Single-residue variants of a minibinder against an FeS cluster biogenesis domain-containing protein

The target is an FeS cluster biogenesis domain-containing protein from Paenibacillus.

Target sequence: MIIQLSPEADLKLKEMLGSRPGAVRLIYDTEGCGCAVNGVPGLQVVDGAADGDTVIQTNASIPLVIHGKQEVFFEEELKLDLHAGTASFRLTSRNQTYGTNIIATDTRV

Starting binder sequence: SNANPREERYFRRGLREVIRRLGVRFSDDELRLIRRKHIELLELVPGVWTYEETEQVVEIIVRYVLRKQQ

Backbone model:
């Protein structure tokens, strides 16, 4: 699984990570819809990979991970962009748009 | 476990319908992978899945496995 980040997306996530060790996790969030088929992509800043996470290949300056069981929801090659002047991300592939208003949340304690 | 007789019946029915609709064929190894992925998602997303939800998830998994063939 490969994600290409725009320079703006990379910089924004690096800023959110700060100087602390950590990673960004791509998630498929089902909490808002209450079912498996209507989930939305999300981003979390985390302390590191958890059990069951896999490493996403990326051009990013920061580590990217995904829960391995959620890889089925995503295509093999994705792009992550940042909307200019915002904190809102867009996740796309060659074939489809996965989300246009994705928010990254820092979940570190 | 959410892998009970009803969930297995919904999976088999959903898989047969998706295979028919897409006009695809899978090896025994690929069919086992599809079932394993389905069980993994049952564990991740709690609750009782309707047949419609099961068929939609089975199609997601089938398309994932088809991409791996490429």
């Amino acid at each position: 699984m490969i994600i290409q980040l725009s320079p703006e997306a990379d910089l924004k996530l690096k800023e959110m990570l700060g100087s602390r060790p950590g990673a960004v996790r791509l998630i498929y969030d089902t909490e808002g819809c209450g079912c498996a088929v209507n989930g939305v992509p999300g981003l979390q800043v985390v302390d590191g990979a958890a059990d069951g996470d896999t490493v996403i290949q990326t051009n990013a300056s920061i580590p990217l991970v995904i829960h391995g069981k959620q890889e089925v929801f995503f295509e093999e090659e994705l792009k992550l962009d940042l909307h200019a002047g915002t904190a809102s991300f867009r996740l796309t592939s060659r074939n489809q748009t996965y989300g246009t208003n994705i928010i990254a949340t820092d979940t570190r304690v | 476990s959410n892998a009970n007789p009803r969930e297995e019946r919904y999976f088999r029915r959903g898989l047969r319908e998706v295979i028919r609709r897409l006009g695809v064929r899978f090896s025994d190894d690929e069919l086992r992978l599809i079932r394993r992925k389905h069980i993994e998602l049952l564990e991740l997303v709690p609750g009782v899945w309707t047949y419609e939800e099961t068929e939609q998830v089975v199609e997601i998994i089938v398309r994932y496995v088809l991409r791996k063939q490429q």

All structures and binding outcomes described here come from computation rather than experiment.

Variant 1, leucine 41 to glycine in the binder's second helix, is a predicted regression from the starting design, which remains the running best. Leu41 rests against target Val72 and Phe73, whereas the glycine variant has no reliable bound position. Glycine probably costs both hydrophobic contact and helix stability.

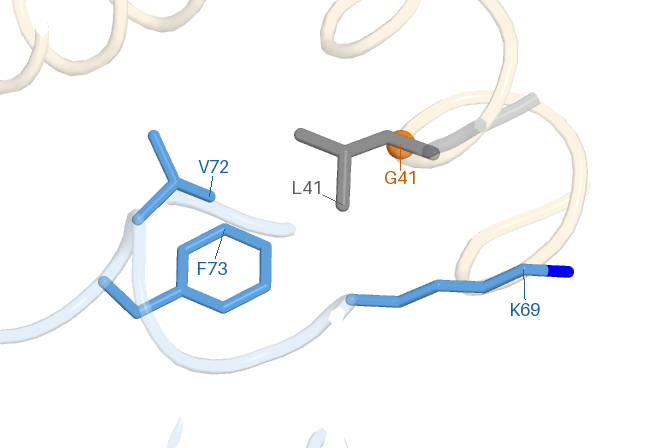
Binder leucine 41 (gray) to glycine (orange), with target Lys69, Val72 and Phe73 (blue). Each close-up shows one of several predicted models, with close polar atoms joined by dashes; the text counts only contacts that most of the models share.

In variant 2, leucine 44 to alanine on the binder sends predicted binding sharply down against the running best. Leu44, also in the second helix, only grazes target His67, Lys69 and Gln70, yet with alanine the docking becomes uncertain. Such light contacts do not explain so large a loss.

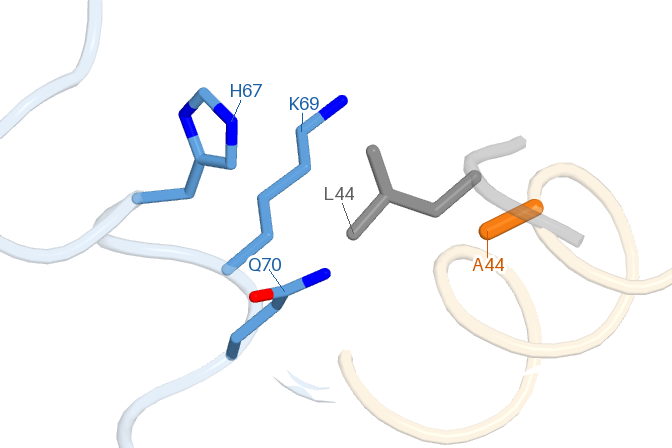
Binder leucine 44 to alanine, with target His67, Lys69 and Gln70.

The likely effect of variant 3, tyrosine 64 to phenylalanine in the binder's third helix, is that binding stays about the same. Both rings lie against target Glu71 and Val72, suggesting that the hydroxyl adds little. The running best keeps tyrosine.

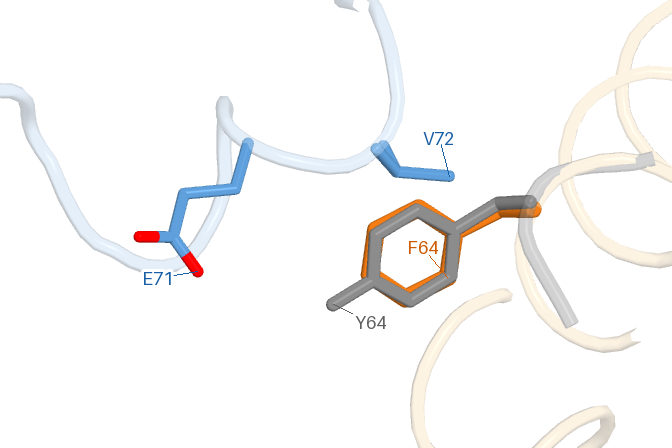
Binder tyrosine 64 to phenylalanine, with target Glu71 and Val72.

Variant 4, glutamate 40 to tyrosine in the binder's second helix, is a large computed regression. Glu40 lies against target Lys69, and with tyrosine the binder cannot be placed with confidence. A bulky, neutral ring is probably a poor substitute for an acid beside the positively charged lysine.

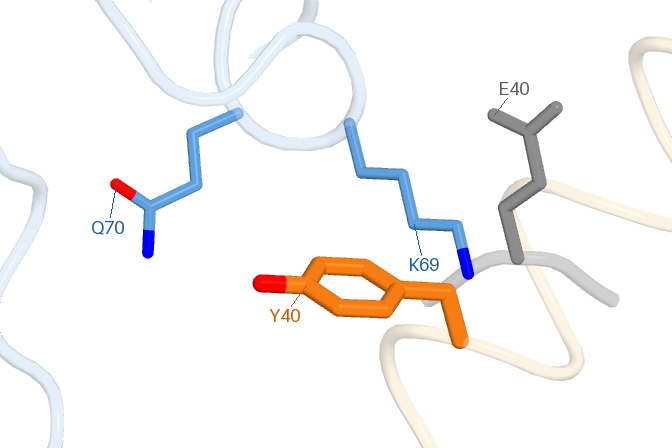
Binder glutamate 40 to tyrosine, with target Lys69 and Gln70.

In variant 5, glutamate 40 to aspartate on the binder moves predicted binding up. Aspartate meets target Lys69 just as glutamate does, so the contacts alone do not explain the gain. The shorter side chain may hold the same charge near the lysine with less flexibility to lose. Asp40 is carried forward in the new running best.

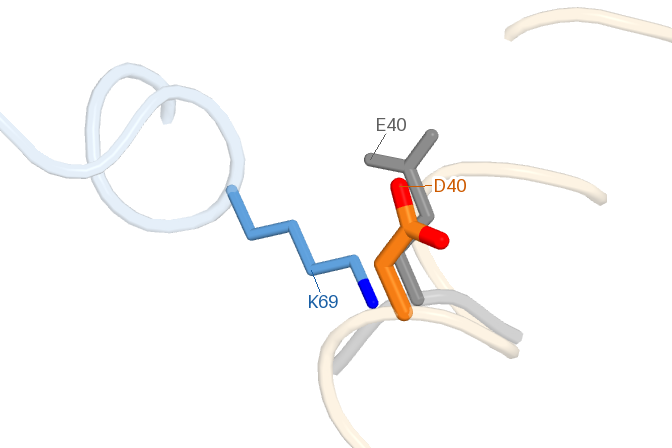
Binder glutamate 40 to aspartate, with target Lys69.

The expected effect of variant 6, binder aspartate 40 to tryptophan, is much weaker binding. Asp40 sits against target Lys69, but the tryptophan variant yields no dependable complex. As with tyrosine, lost charge and added bulk may both contribute, and Asp40 stays.

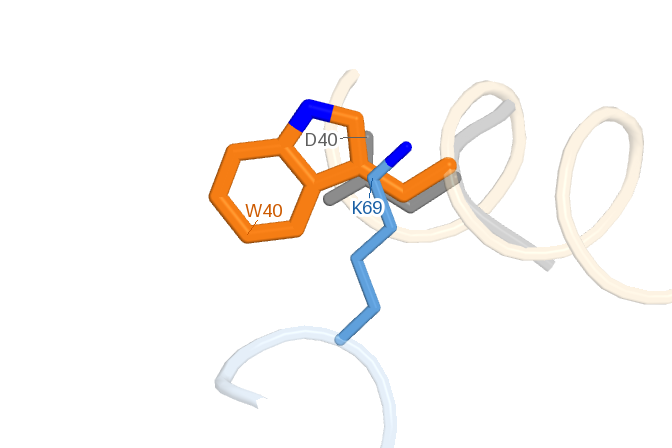
Binder aspartate 40 to tryptophan, with target Lys69.

Variant 7, binder leucine 41 to tryptophan, is a large predicted regression from the running best. Leucine's fit against target Val72 and Phe73 gives way to an uncertain binding mode. Hydrophobicity alone seems insufficient here, probably because the indole ring is too large for the space.

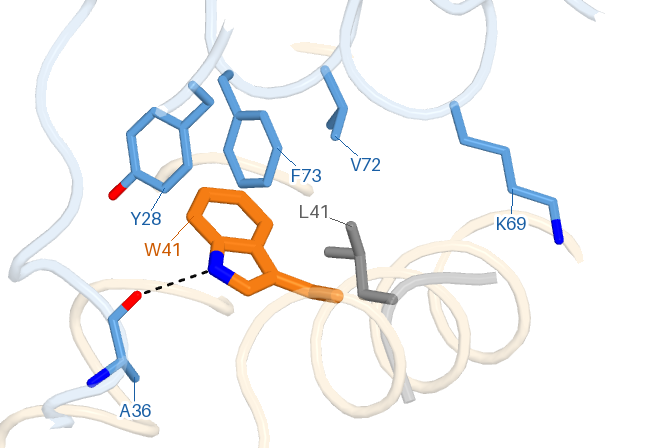
Binder leucine 41 to tryptophan, with target Tyr28, Ala36, Lys69, Val72 and Phe73.

In variant 8, isoleucine 60 to tyrosine in the binder's third helix brings computed binding down. Either residue contacts target Phe73. Elsewhere, binder Glu53 gains contact with target Val37, while binder Arg67 no longer leans on target Glu75. The larger ring may shift the helix unfavorably, and Ile60 is retained.

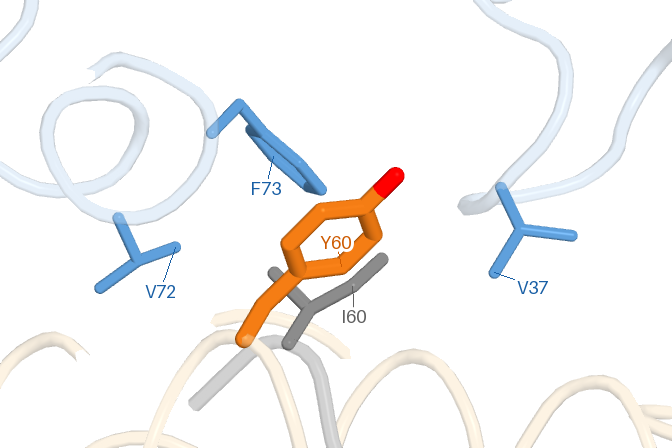
Binder isoleucine 60 to tyrosine, with target Val37, Val72 and Phe73.

With variant 9, binder aspartate 40 to leucine, binding is expected to get much weaker. The arrangement that sets Asp40 against target Lys69 is replaced by no well-defined alternative. Leucine is smaller than the aromatics tried here, so its similar result points to the missing negative charge as a shared cause.

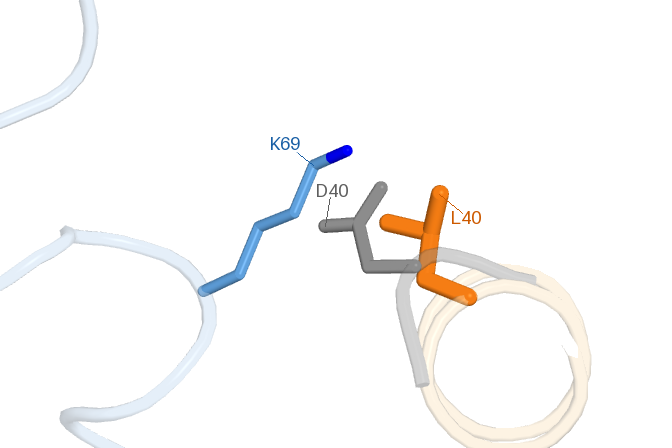
Binder aspartate 40 to leucine, with target Lys69.

Variant 10, arginine 67 to leucine in the binder's third helix, is a large modelled regression. Arg67 hydrogen-bonds to the backbone of target Phe74 and lies along Glu75, whereas leucine makes no lasting contact with the target. The site appears to need arginine's reach and its ability to donate hydrogen bonds.

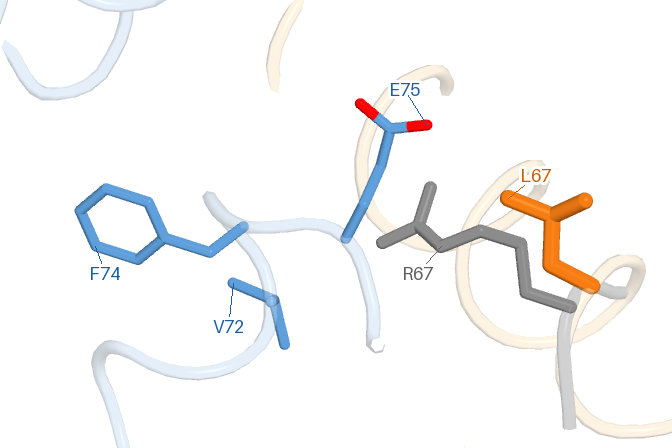
Binder arginine 67 to leucine, with target Val72, Phe74 and Glu75.

In variant 11, leucine 44 to serine on the binder takes predicted binding far down. In the running best, Leu44 now rests against target His67 and Lys69, and serine leaves the binder's placement in doubt. Together with the alanine result, this suggests that a small side chain cannot cover this surface, whether polar or not.

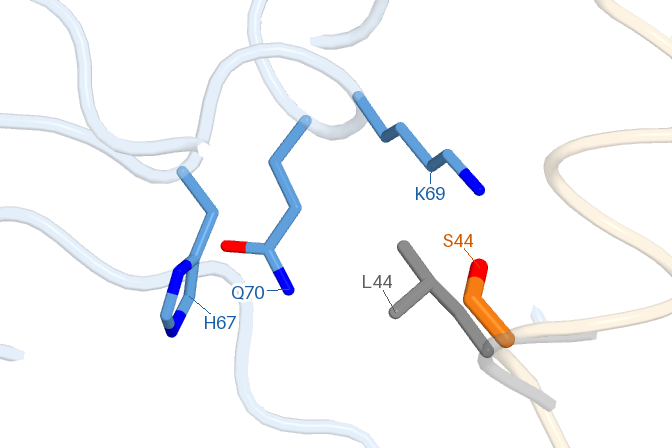
Binder leucine 44 to serine, with target His67, Lys69 and Gln70.

The expected effect of variant 12, binder leucine 41 to glutamine, is that binding gets much weaker. Leucine covers target Val72 and Phe73, while glutamine gives no trustworthy docking. The two are broadly similar in size, so the likely problem is a polar amide facing nonpolar side chains.

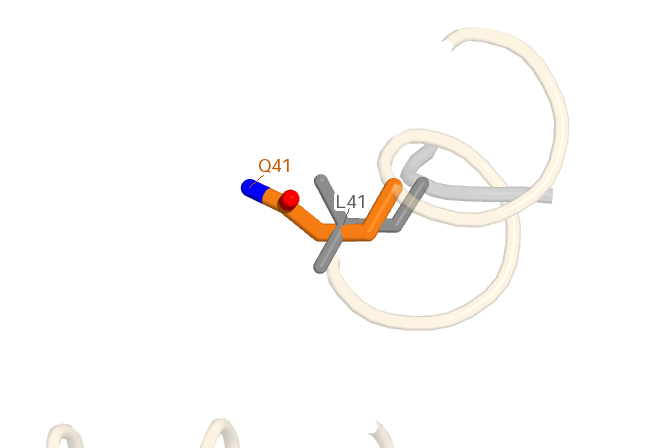
Binder leucine 41 to glutamine, with the old binder superposed on the new pose and no target residue near enough to draw.

Variant 13, binder leucine 41 to tyrosine, is a large computed regression. The packing against target Val72 and Phe73 again gives way to a poorly defined complex. Like tryptophan, tyrosine probably fits badly where a branched aliphatic side chain sits well.

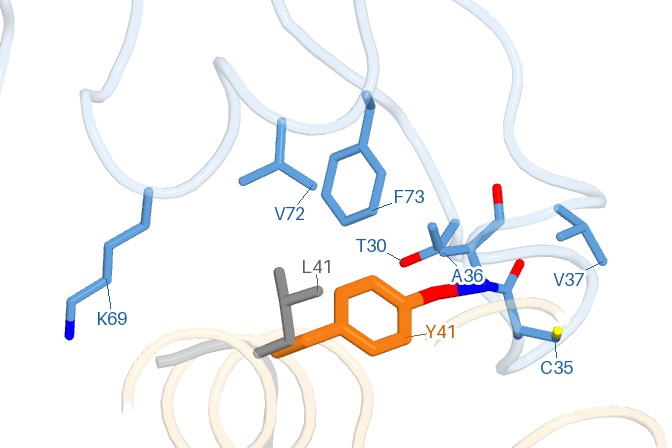
Binder leucine 41 to tyrosine, with target residues including Ala36, Val37, Val72 and Phe73.

In variant 14, glutamate 43 to arginine in the binder's second helix lowers predicted binding. Glu43 forms a salt bridge with target Lys69, whereas arginine finds no stable partner on the target. Reversing the charge presumably turns attraction into repulsion, and the running best keeps Glu43.

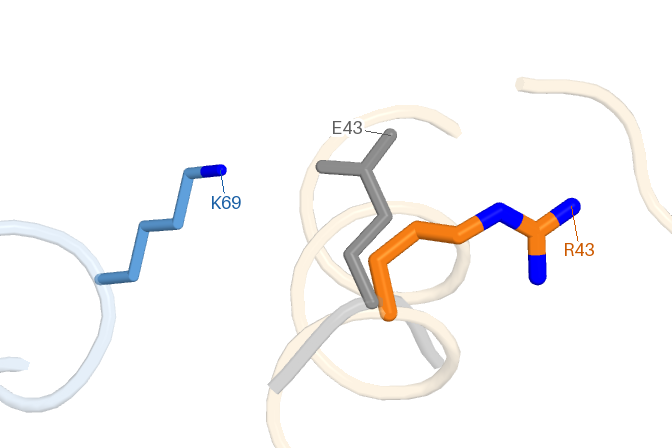
Binder glutamate 43 to arginine, with target Lys69.

With variant 15, alanine 3 to methionine in the loop at the binder's N terminus, binding is expected to get stronger. Neither residue touches the target consistently, so the contacts leave the gain unexplained. Met3 joins Asp40 in the running best.

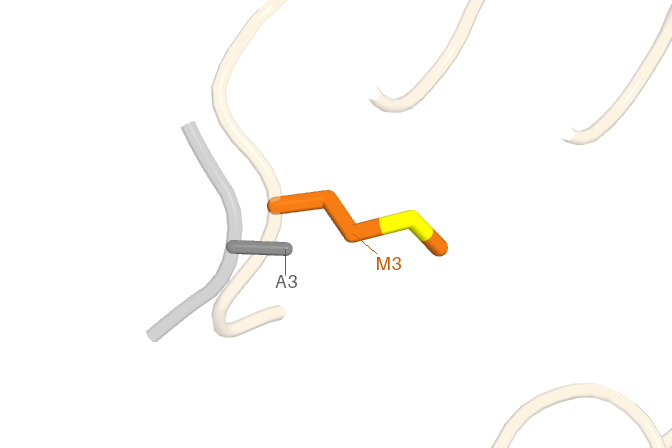
Binder alanine 3 to methionine, with no target residue near enough to draw.

Variant 16, binder tyrosine 64 to arginine, is a large predicted regression. Tyr64 lies over target Glu71 and Val72, but with arginine no convincing bound arrangement emerges, despite the nearby acid. Since phenylalanine is tolerated, ring packing seems more useful here than a complementary charge.

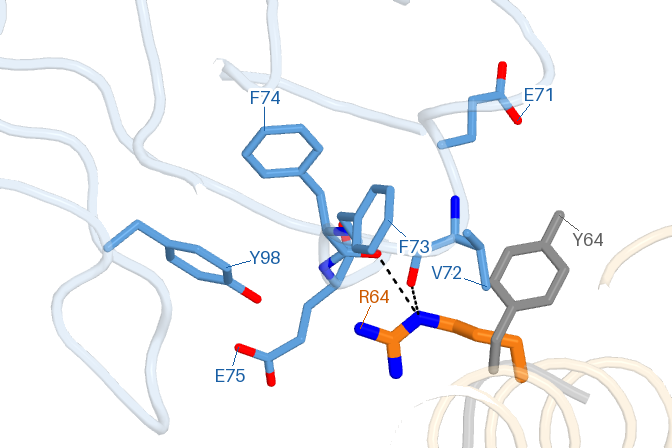
Binder tyrosine 64 to arginine, with target residues including Glu71, Val72 and Glu75.

In variant 17, leucine 41 to tryptophan, now on the binder carrying Met3, drives computed binding far below the running best. Exchanging the leucine that contacts target Val72 and Phe73 once more leaves the docking unresolved. Met3 apparently does nothing to relieve the presumed crowding.

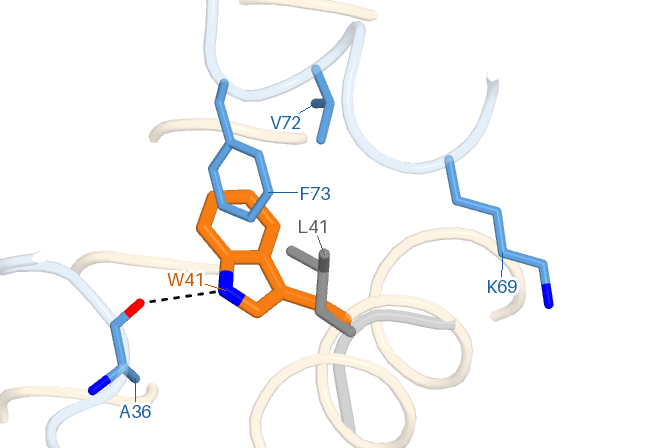
Binder leucine 41 to tryptophan, with target Ala36, Lys69, Val72 and Phe73.

The predicted effect of variant 18, glutamate 53 to histidine in the binder's third helix, is weaker binding. Glu53 only brushes target Cys35 and Val37, while histidine presses against both and hydrogen-bonds to the backbone of target Ala36. Binder Ile60 also gains contact with target Val37, but binder Trp49 loses its hold on Ala36. That loss may outweigh the additions, although the contacts do not settle the matter. Glu53 stays.

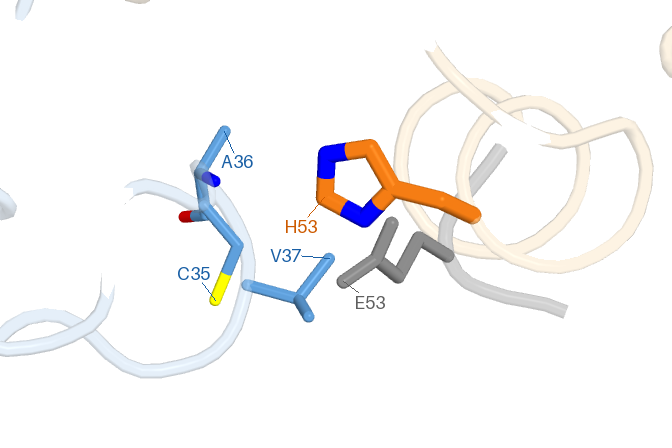
Binder glutamate 53 to histidine, with target Cys35, Ala36 and Val37.

Variant 19, valine 57 to alanine in the binder's third helix, is a predicted improvement on the running best. Alanine keeps valine's contact with target Val37. Binder Trp49 now reaches Val37 too, as binder Gln56 lets go of it, and binder Glu53 settles against target Ala36 and hydrogen-bonds to its backbone. The smaller side chain may let this target loop sit closer to the surrounding binder residues. Ala57 is carried forward.

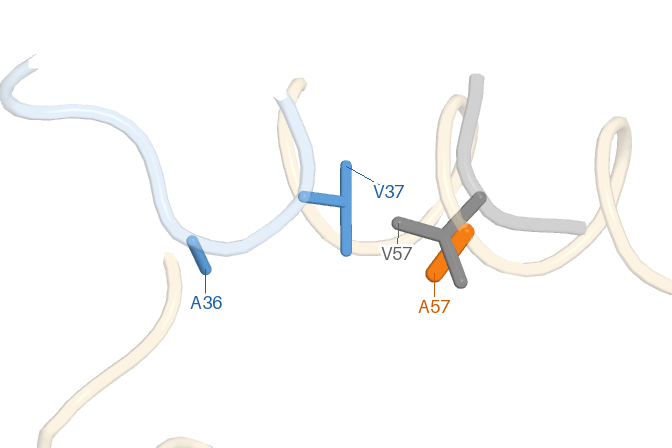
Binder valine 57 to alanine, with target Ala36 and Val37.

The overall best design combines glutamate 40 to aspartate, alanine 3 to methionine and valine 57 to alanine. It is predicted to bind far better than the starting design, and its interface is modelled with confidence.

Final binder sequence: SNMNPREERYFRRGLREVIRRLGVRFSDDELRLIRRKHIDLLELVPGVWTYEETEQAVEIIVRYVLRKQQ

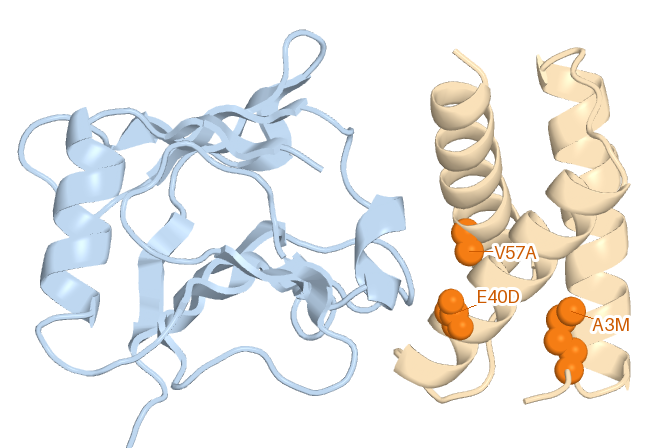
The final complex, with the target pale blue, the binder pale orange and side chains that differ from the start as orange spheres.

Against this target, the predictions favor a closely fitted hydrophobic center over target Val72 and Phe73. Binder position 41 does best with leucine, position 60 prefers isoleucine to tyrosine, and position 64 accepts tyrosine or phenylalanine. Around target Lys69, they favor acids at binder positions 40 and 43, with aspartate ahead of glutamate at 40, and a leucine at 44 that also covers target His67.

On one flank, the predictions favor binder Arg67 reaching the backbone of target Phe74. On the other, they favor a small alanine at binder position 57, with Trp49 and Glu53 engaging the target loop from Cys35 to Val37. Binder Lys37 and Val45 contact target Val72 and Ala36, respectively, and binder Lys68 forms a salt bridge with target Glu76, but like Trp49 these positions are untested. Binder Met3 is favored without a steady contact to explain it. The binder edits to avoid, by these predictions, are glycine, glutamine or large aromatics at 41, bulky neutral residues at 40, small residues at 44, arginine at 43 or 64, histidine at 53, tyrosine at 60 and leucine at 67.